Researcher: The target is DNA polymerase subunit beta from Spirosoma, possibly a single domain of it: MKTPTKPAINPAIEPIVREFKAALQDLYGDRLREVVLYGSYARGDYHDESDIDLMVVLNDERINTITEVFRLSDLTMNVILQYGKAISPLPVEARKYATSLMPVYQNARKEGFIL

The starting nanobody, numbered sequentially along its chain, is: QVQLVESGGGLVQAGGSLRLSCAASGIIFILYKMAWYRQDPGKQRALVARIIFTTYTKYDDSVKGRFTISRDNAKNTVHLQMNSLKPEDTAVYYCNAVESGTENEYWGQGTQVTVSS

Modelled complex:
Amino acid sequence: MKTPTKPAINPAIEPIVREFKAALQDLYGDRLREVVLYGSYARGDYHDESDIDLMVVLNDERINTITEVFRLSDLTMNVILQYGKAISPLPVEARKYATSLMPVYQNARKEGFIL
Amino acid sequence: QVQLVESGGGLVQAGGSLRLSCAASGIIFILYKMAWYRQDPGKQRALVARIIFTTYTKYDDSVKGRFTISRDNAKNTVHLQMNSLKPEDTAVYYCNAVESGTENEYWGQGTQVTVSS
């Protein structure tokens, strides 16, 4: 198999993250701007106990992060129970994701890829 | 600056209970995977319990059914309810926070738990 010209999603987690993105699309509708895989699965240095880290970028000008984490918690639990993998979605408004100097956002912009 | 401050340790008789608390400051708490570790004398720190969000928990086998981890995202605290304590639970207990994605890791100073016969 030829090496792809851009990073490929690990086949072991690809159905999990695609299913989760579809559930986010149903939950958020037009509020959902993009879902970004970041962290060890994006870098390629994951191990068996690694969490699947997802940035959930929302079009809202402002969000309450705690509210959005609770809103998506049933989706997160269903995926974890179904697949036995920890998944860590992080909701963020698009402007903050694009401009924040916090390491979590800088690293996701640098190493992440859009699902 | 990130601070994790543990409390609730102490001396308790075997069969008793303790509730450990960890107050976090200097972080956006919801972004962190929170855990309790313990360190027996002369050993490396070992995971006791971890919590991601409000519902996903993982426990060391030796504490399942006896210990419960929980978090209060409004108060930026994580707790470890320790029931049916045994002398072998004697250790320094540490609060641990790991930032999602970056894996930057922070530790508290620890709180001593001593379980007497």

Modeller: All the structures and binding changes here are predictions, not measurements.

Researcher: Does the swap F53V in the binder's CDR2 help or hurt?

Modeller: It is predicted to help, and the variant becomes the incumbent, the best design so far. F53 rests against target V69, S88 and P89, which valine only grazes. Its neighbours compensate: binder T54 trades target F70 for T76 and P89, and binder Y56 reaches target M77. The smaller side chain may let the loop settle closer.

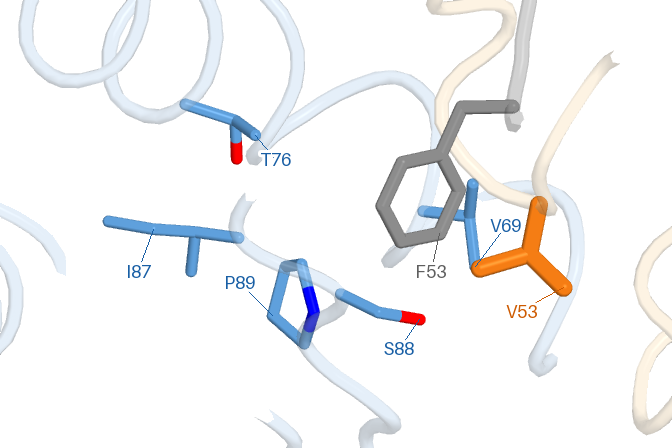
F53V near target V69, S88 and P89, with the old side chain gray, the new one orange and target residues blue. Here and below, any dashes link polar atoms that lie close in one sampled model; only those that persist from model to model count as bonds in the text.

Researcher: With E99R+T102A in CDR3, is binding tighter or looser than the incumbent's?

Modeller: Far looser, by prediction, with no reliable binding pose. Binder E99 has no lasting target contact, while binder T102 leans on target P103. Either the charge reversal or the shortened side chain could be responsible.

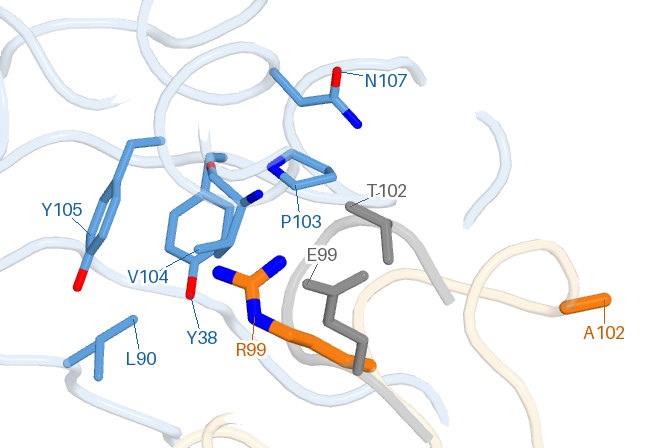
E99R+T102A laid onto the incumbent's pose, near target P103, V104 and Y105.

Researcher: Characterise the outcome of T55I+Y56D in CDR2.

Modeller: Severely impaired predicted binding, and no dependable pose. Binder T55 only brushes target F70, but binder Y56 covers target M77, I80 and A86. Aspartate is a poor chemical match for that greasy patch, though T55I may contribute too.

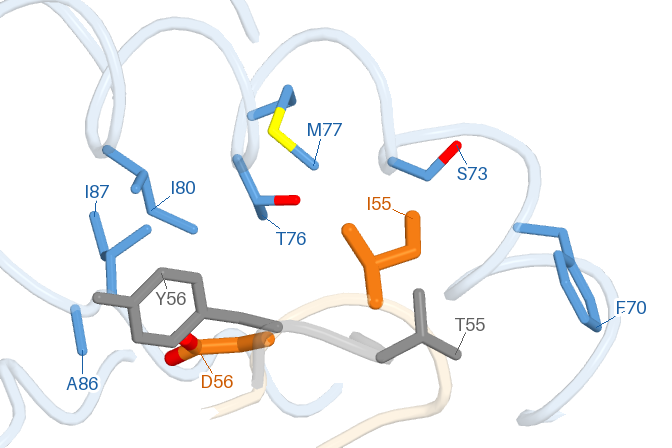
T55I+Y56D near target F70, M77, I80 and A86.

Researcher: Would R50D, also in CDR2, bind more weakly or more strongly?

Modeller: Much more weakly, the prediction says, and its placement is uncertain. Binder R50 forms a salt bridge with D51 in a target loop. Aspartate probably turns that attraction into repulsion.

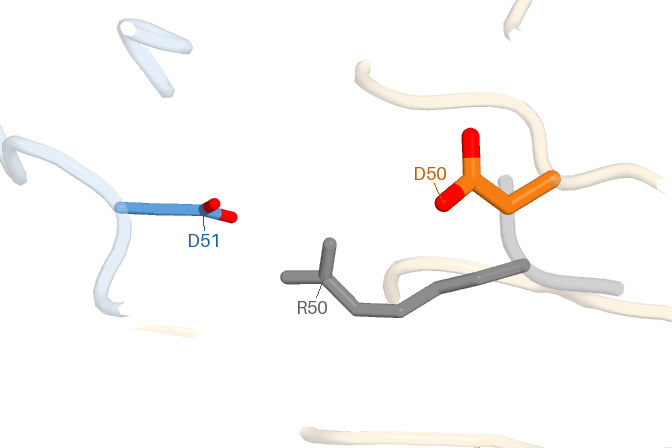
R50D beside target D51.

Researcher: Is binding impaired by Y56L+G101L?

Modeller: Yes, heavily in the prediction, which finds no convincing pose. Leucine offers less surface than binder Y56 for target M77, I80 and A86. In CDR3, the backbone of G101 hydrogen-bonds to target R43, and a branched, greasy side chain might disturb that. The two effects cannot be separated.

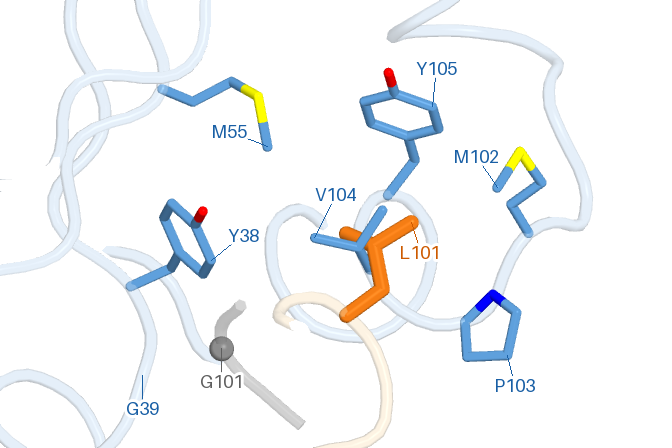
G101L laid onto the incumbent's pose, near target Y38, G39 and V104.

Researcher: Does I30Y+I52V gain or lose affinity?

Modeller: It loses predicted affinity. In CDR1, tyrosine keeps I30's contact with target T65 but exchanges V69 for L90. In CDR2, valine gives up I52's contact with target S88 and merely skims D51. Binder R50 also loses its bridge to target D51, and framework N73 leaves target I66. Either swap could be loosening the fit.

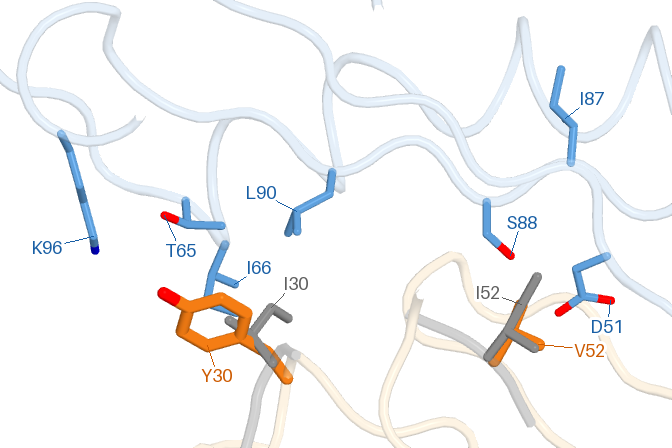
I30Y+I52V near target D51, T65, S88 and L90.

Researcher: Does E99V in CDR3 help or hurt?

Modeller: It hurts badly in the prediction, leaving no trustworthy pose. Binder E99 has no stable partner on the target, so contacts don't explain this. Perhaps it supports the loop's shape, which would also fit the result with E99R+T102A.

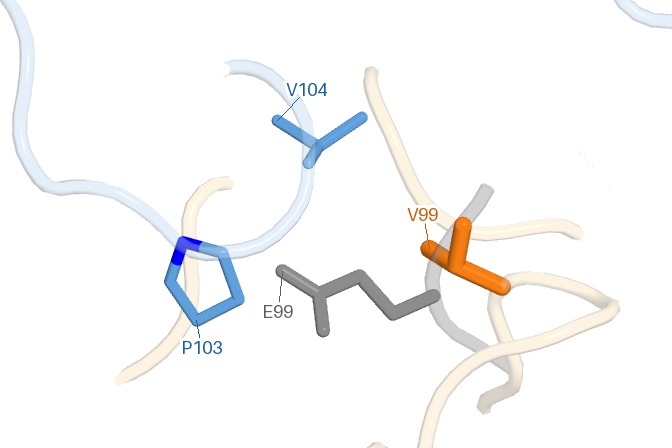
E99V laid onto the incumbent's pose, near target P103 and V104.

Researcher: Does I52R+K58F in CDR2 bind more tightly or more loosely?

Modeller: More tightly, as modelled, so it is the new incumbent. Binder I52 touches target S88, whereas arginine forms a salt bridge with target D51 and lies against A86. Binder K58's bridge to target E49 disappears, and phenylalanine finds no regular partner.

The pose shifts too. Binder R50 loses its bridge to target D51, and binder K33 its bridge to target D53. In return, CDR3 gains hydrogen bonds, from S100 to target S88 and from E103 to target H47 and S50. Arginine suits this acidic area, but the gain belongs to the pair.

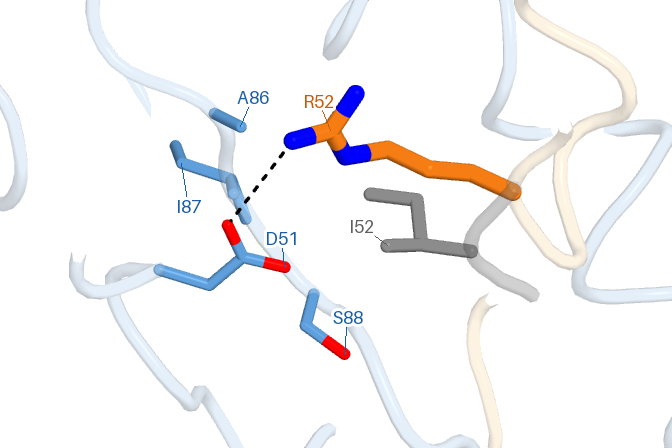
I52R near target D51, A86 and S88.

Researcher: Characterise the outcome of V53F+T54N in CDR2.

Modeller: Greatly impaired binding is predicted. The restored phenylalanine touches target V69, just as valine does. Binder T54 nestles against target V69, S73 and P89, but asparagine meets F70 instead. Extra bulk at these adjacent positions may unseat the loop.

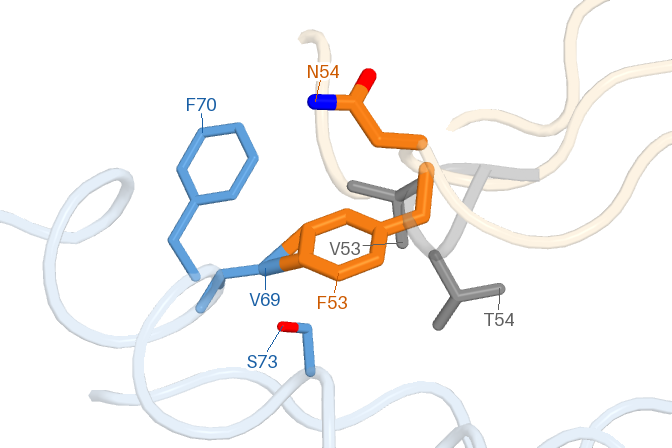
V53F+T54N near target V69, F70 and S73, with the old binder laid onto the new pose.

Researcher: Would T54N alone be weaker or stronger than the incumbent?

Modeller: Weaker in the prediction, though less so than the pair, which again argues for valine at binder position 53. Asparagine gains a hydrogen bond to target T76 but gives up threonine's packing. Further off, binder S100 loses its bond to target S88, and binder E103 its bond to target S40 and its packing against S50. The new bond apparently doesn't repay those losses.

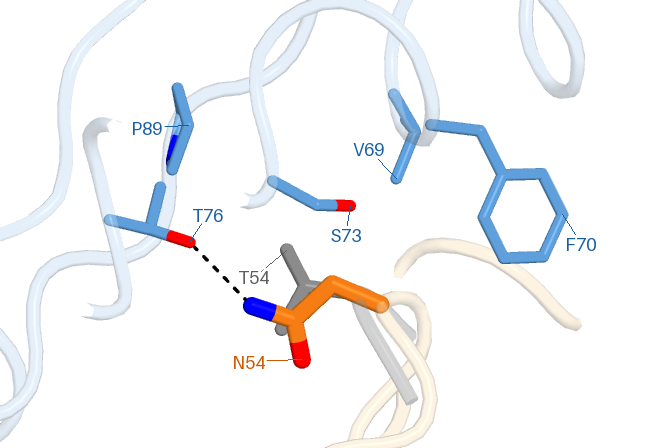
T54N near target V69, S73, T76 and P89.

Researcher: Is binding impaired by R52Y+T54V in CDR2?

Modeller: Yes, predicted binding falls sharply and no clear pose emerges. Tyrosine cannot replace binder R52's salt bridge to target D51. Valine keeps the shape of binder T54 but removes its hydroxyl beside target S73. The lost charge is a plausible cause, though neither swap is isolated.

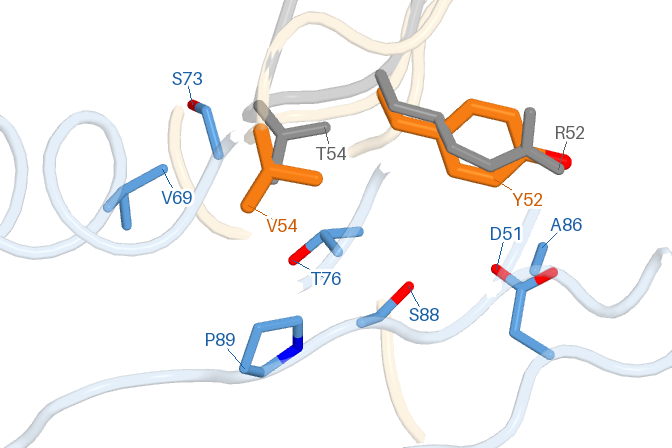
R52Y+T54V near target D51, V69, S73 and P89.

Researcher: Does T55Y+Y56W in CDR2 gain or lose affinity?

Modeller: It gains predicted affinity and takes over as incumbent. The partners stay the same: target F70 for binder position 55, and target M77 and I80 for position 56. Larger rings may cover this hydrophobic helix face better, even though binder S100 loses its hydrogen bond to target S88. Which ring matters more is unresolved.

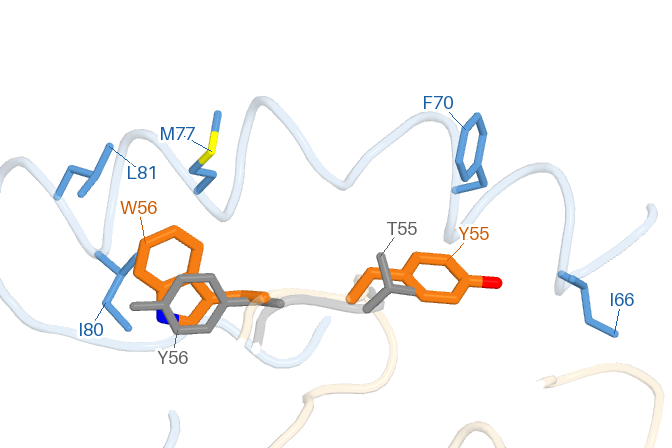
T55Y+Y56W near target F70, M77, I80 and L81.

Researcher: Does I30M+G101N help or hurt?

Modeller: It helps, according to the prediction, and both swaps join the incumbent. In CDR1, I30 touches only target T65, while flexible methionine also reaches I66 and V69. In CDR3, asparagine retains glycine's backbone bonds to target R43 and D53 and adds packing against Y38 and D53. Neighbouring binder S100 now touches target D51 and hydrogen-bonds to D53 and S88. Both loops gain contacts, so either may drive the improvement.

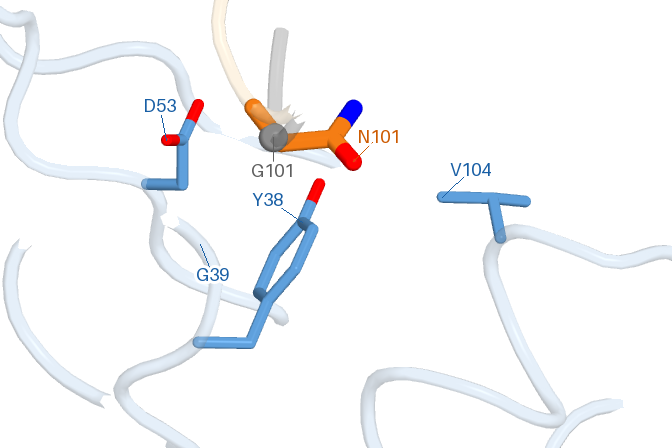
G101N near target Y38, G39 and D53.

Researcher: Is binding tighter or looser with M30L+E103Q?

Modeller: Looser, as computed. In CDR1, leucine holds target T65 and I66 but lacks methionine's reach to V69. In CDR3, E103 hydrogen-bonds to target H47 and S50, which glutamine hardly meets. Both swaps are conservative, yet each sheds contact, suggesting that reach and charge matter here.

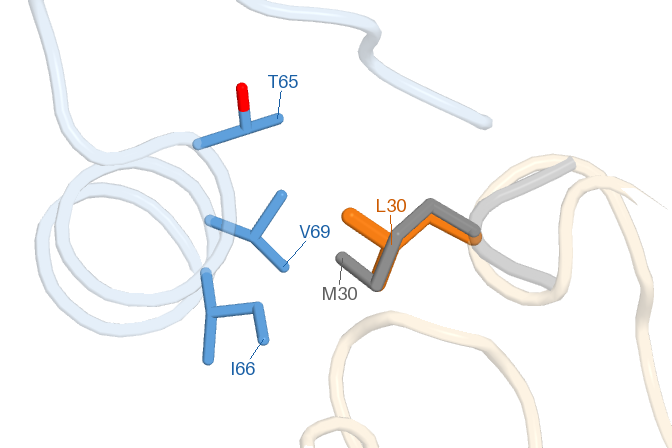
M30L near target T65, I66 and V69.

Researcher: Characterise the outcome of Y55K+E103M.

Modeller: Predicted binding is strongly impaired, with no credible pose. In CDR2, Y55 makes only glancing contact with target I66 and F70, and lysine would bring a charge to that greasy surface. In CDR3, methionine cannot reproduce E103's hydrogen bonds to target H47 and S50. Either could be costly.

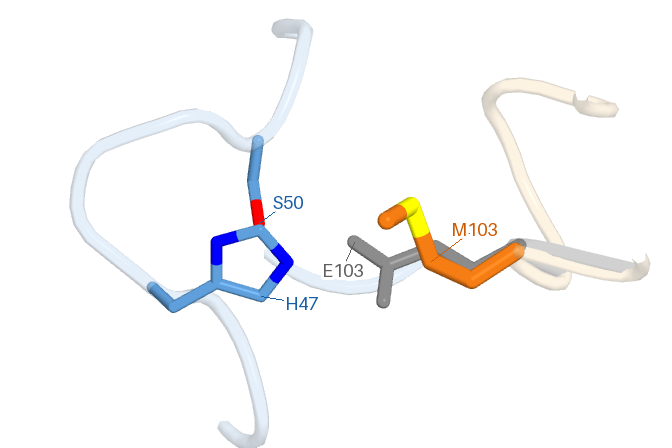
E103M laid onto the incumbent's pose, near target H47 and S50.

Researcher: Would R52S+N101D bind more weakly or more strongly?

Modeller: Far more weakly, by prediction. In CDR2, serine loses R52's hold on target D51 and A86. In CDR3, aspartate keeps asparagine's contact with target Y38 and backbone bond to R43, and adds a salt bridge to R43. However, it loses the backbone bond to target D53 and sits close to that like charge.

Binder K33, V53 and T54 pick up some packing, but binder M30 slips off target I66 and V69, and binder S100 releases target S88. Removing a positive charge while adding a negative one probably suits this acidic area poorly.

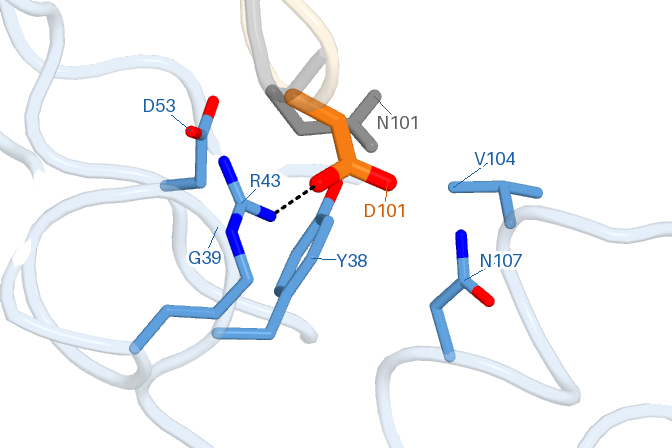
N101D near target Y38, R43 and D53.

Researcher: Which design comes out best overall?

Modeller: The incumbent carrying I30M+I52R+F53V+T55Y+Y56W+K58F+G101N. It is predicted to bind far better than the start, with a confidently modelled interface.

Its sequence is: QVQLVESGGGLVQAGGSLRLSCAASGIIFMLYKMAWYRQDPGKQRALVARIRVTYWTFYDDSVKGRFTISRDNAKNTVHLQMNSLKPEDTAVYYCNAVESNTENEYWGQGTQVTVSS

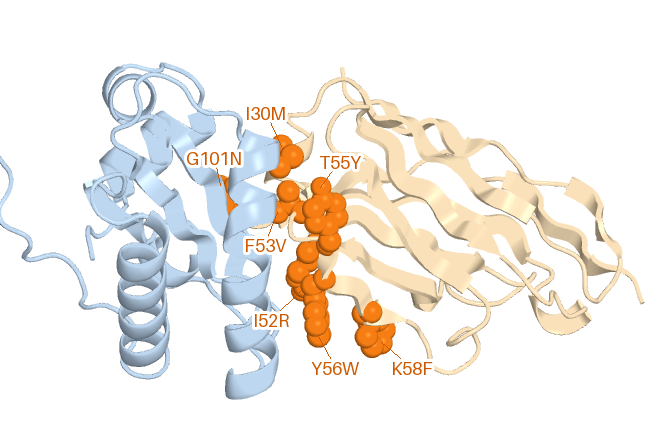
The whole final complex, with the target pale blue, the binder pale orange and side chains that differ from the start as orange spheres.

Researcher: What does this target want from a binder?

Modeller: The predictions favor hydrophobic cover for its helices. Binder M30 stretches across target T65, I66 and V69, and a large aromatic, W56, covers target M77, I80 and L81. Between them, compact V53 meets target V69, and T54 meets target T76 and P89. Binder I28 on target M102 and binder L31 on target L90 and V104 extend that cover, though neither is varied.

Around the target's acidic D51 and D53, they favor positive or neutral polar partners. Binder K33 and R52 bridge to D51, while binder S100 and the backbone of N101 hydrogen-bond to D53. Glutamate is preferred at binder position 103, facing target H47 and S50.

The single swaps to avoid are R50D, T54N and E99V, even though binder E99 shows no steady contact. Paired swaps also warn, less directly, against bulk at binder position 53, losing the ring at 56, removing R52 or E103, and placing an acid at 101.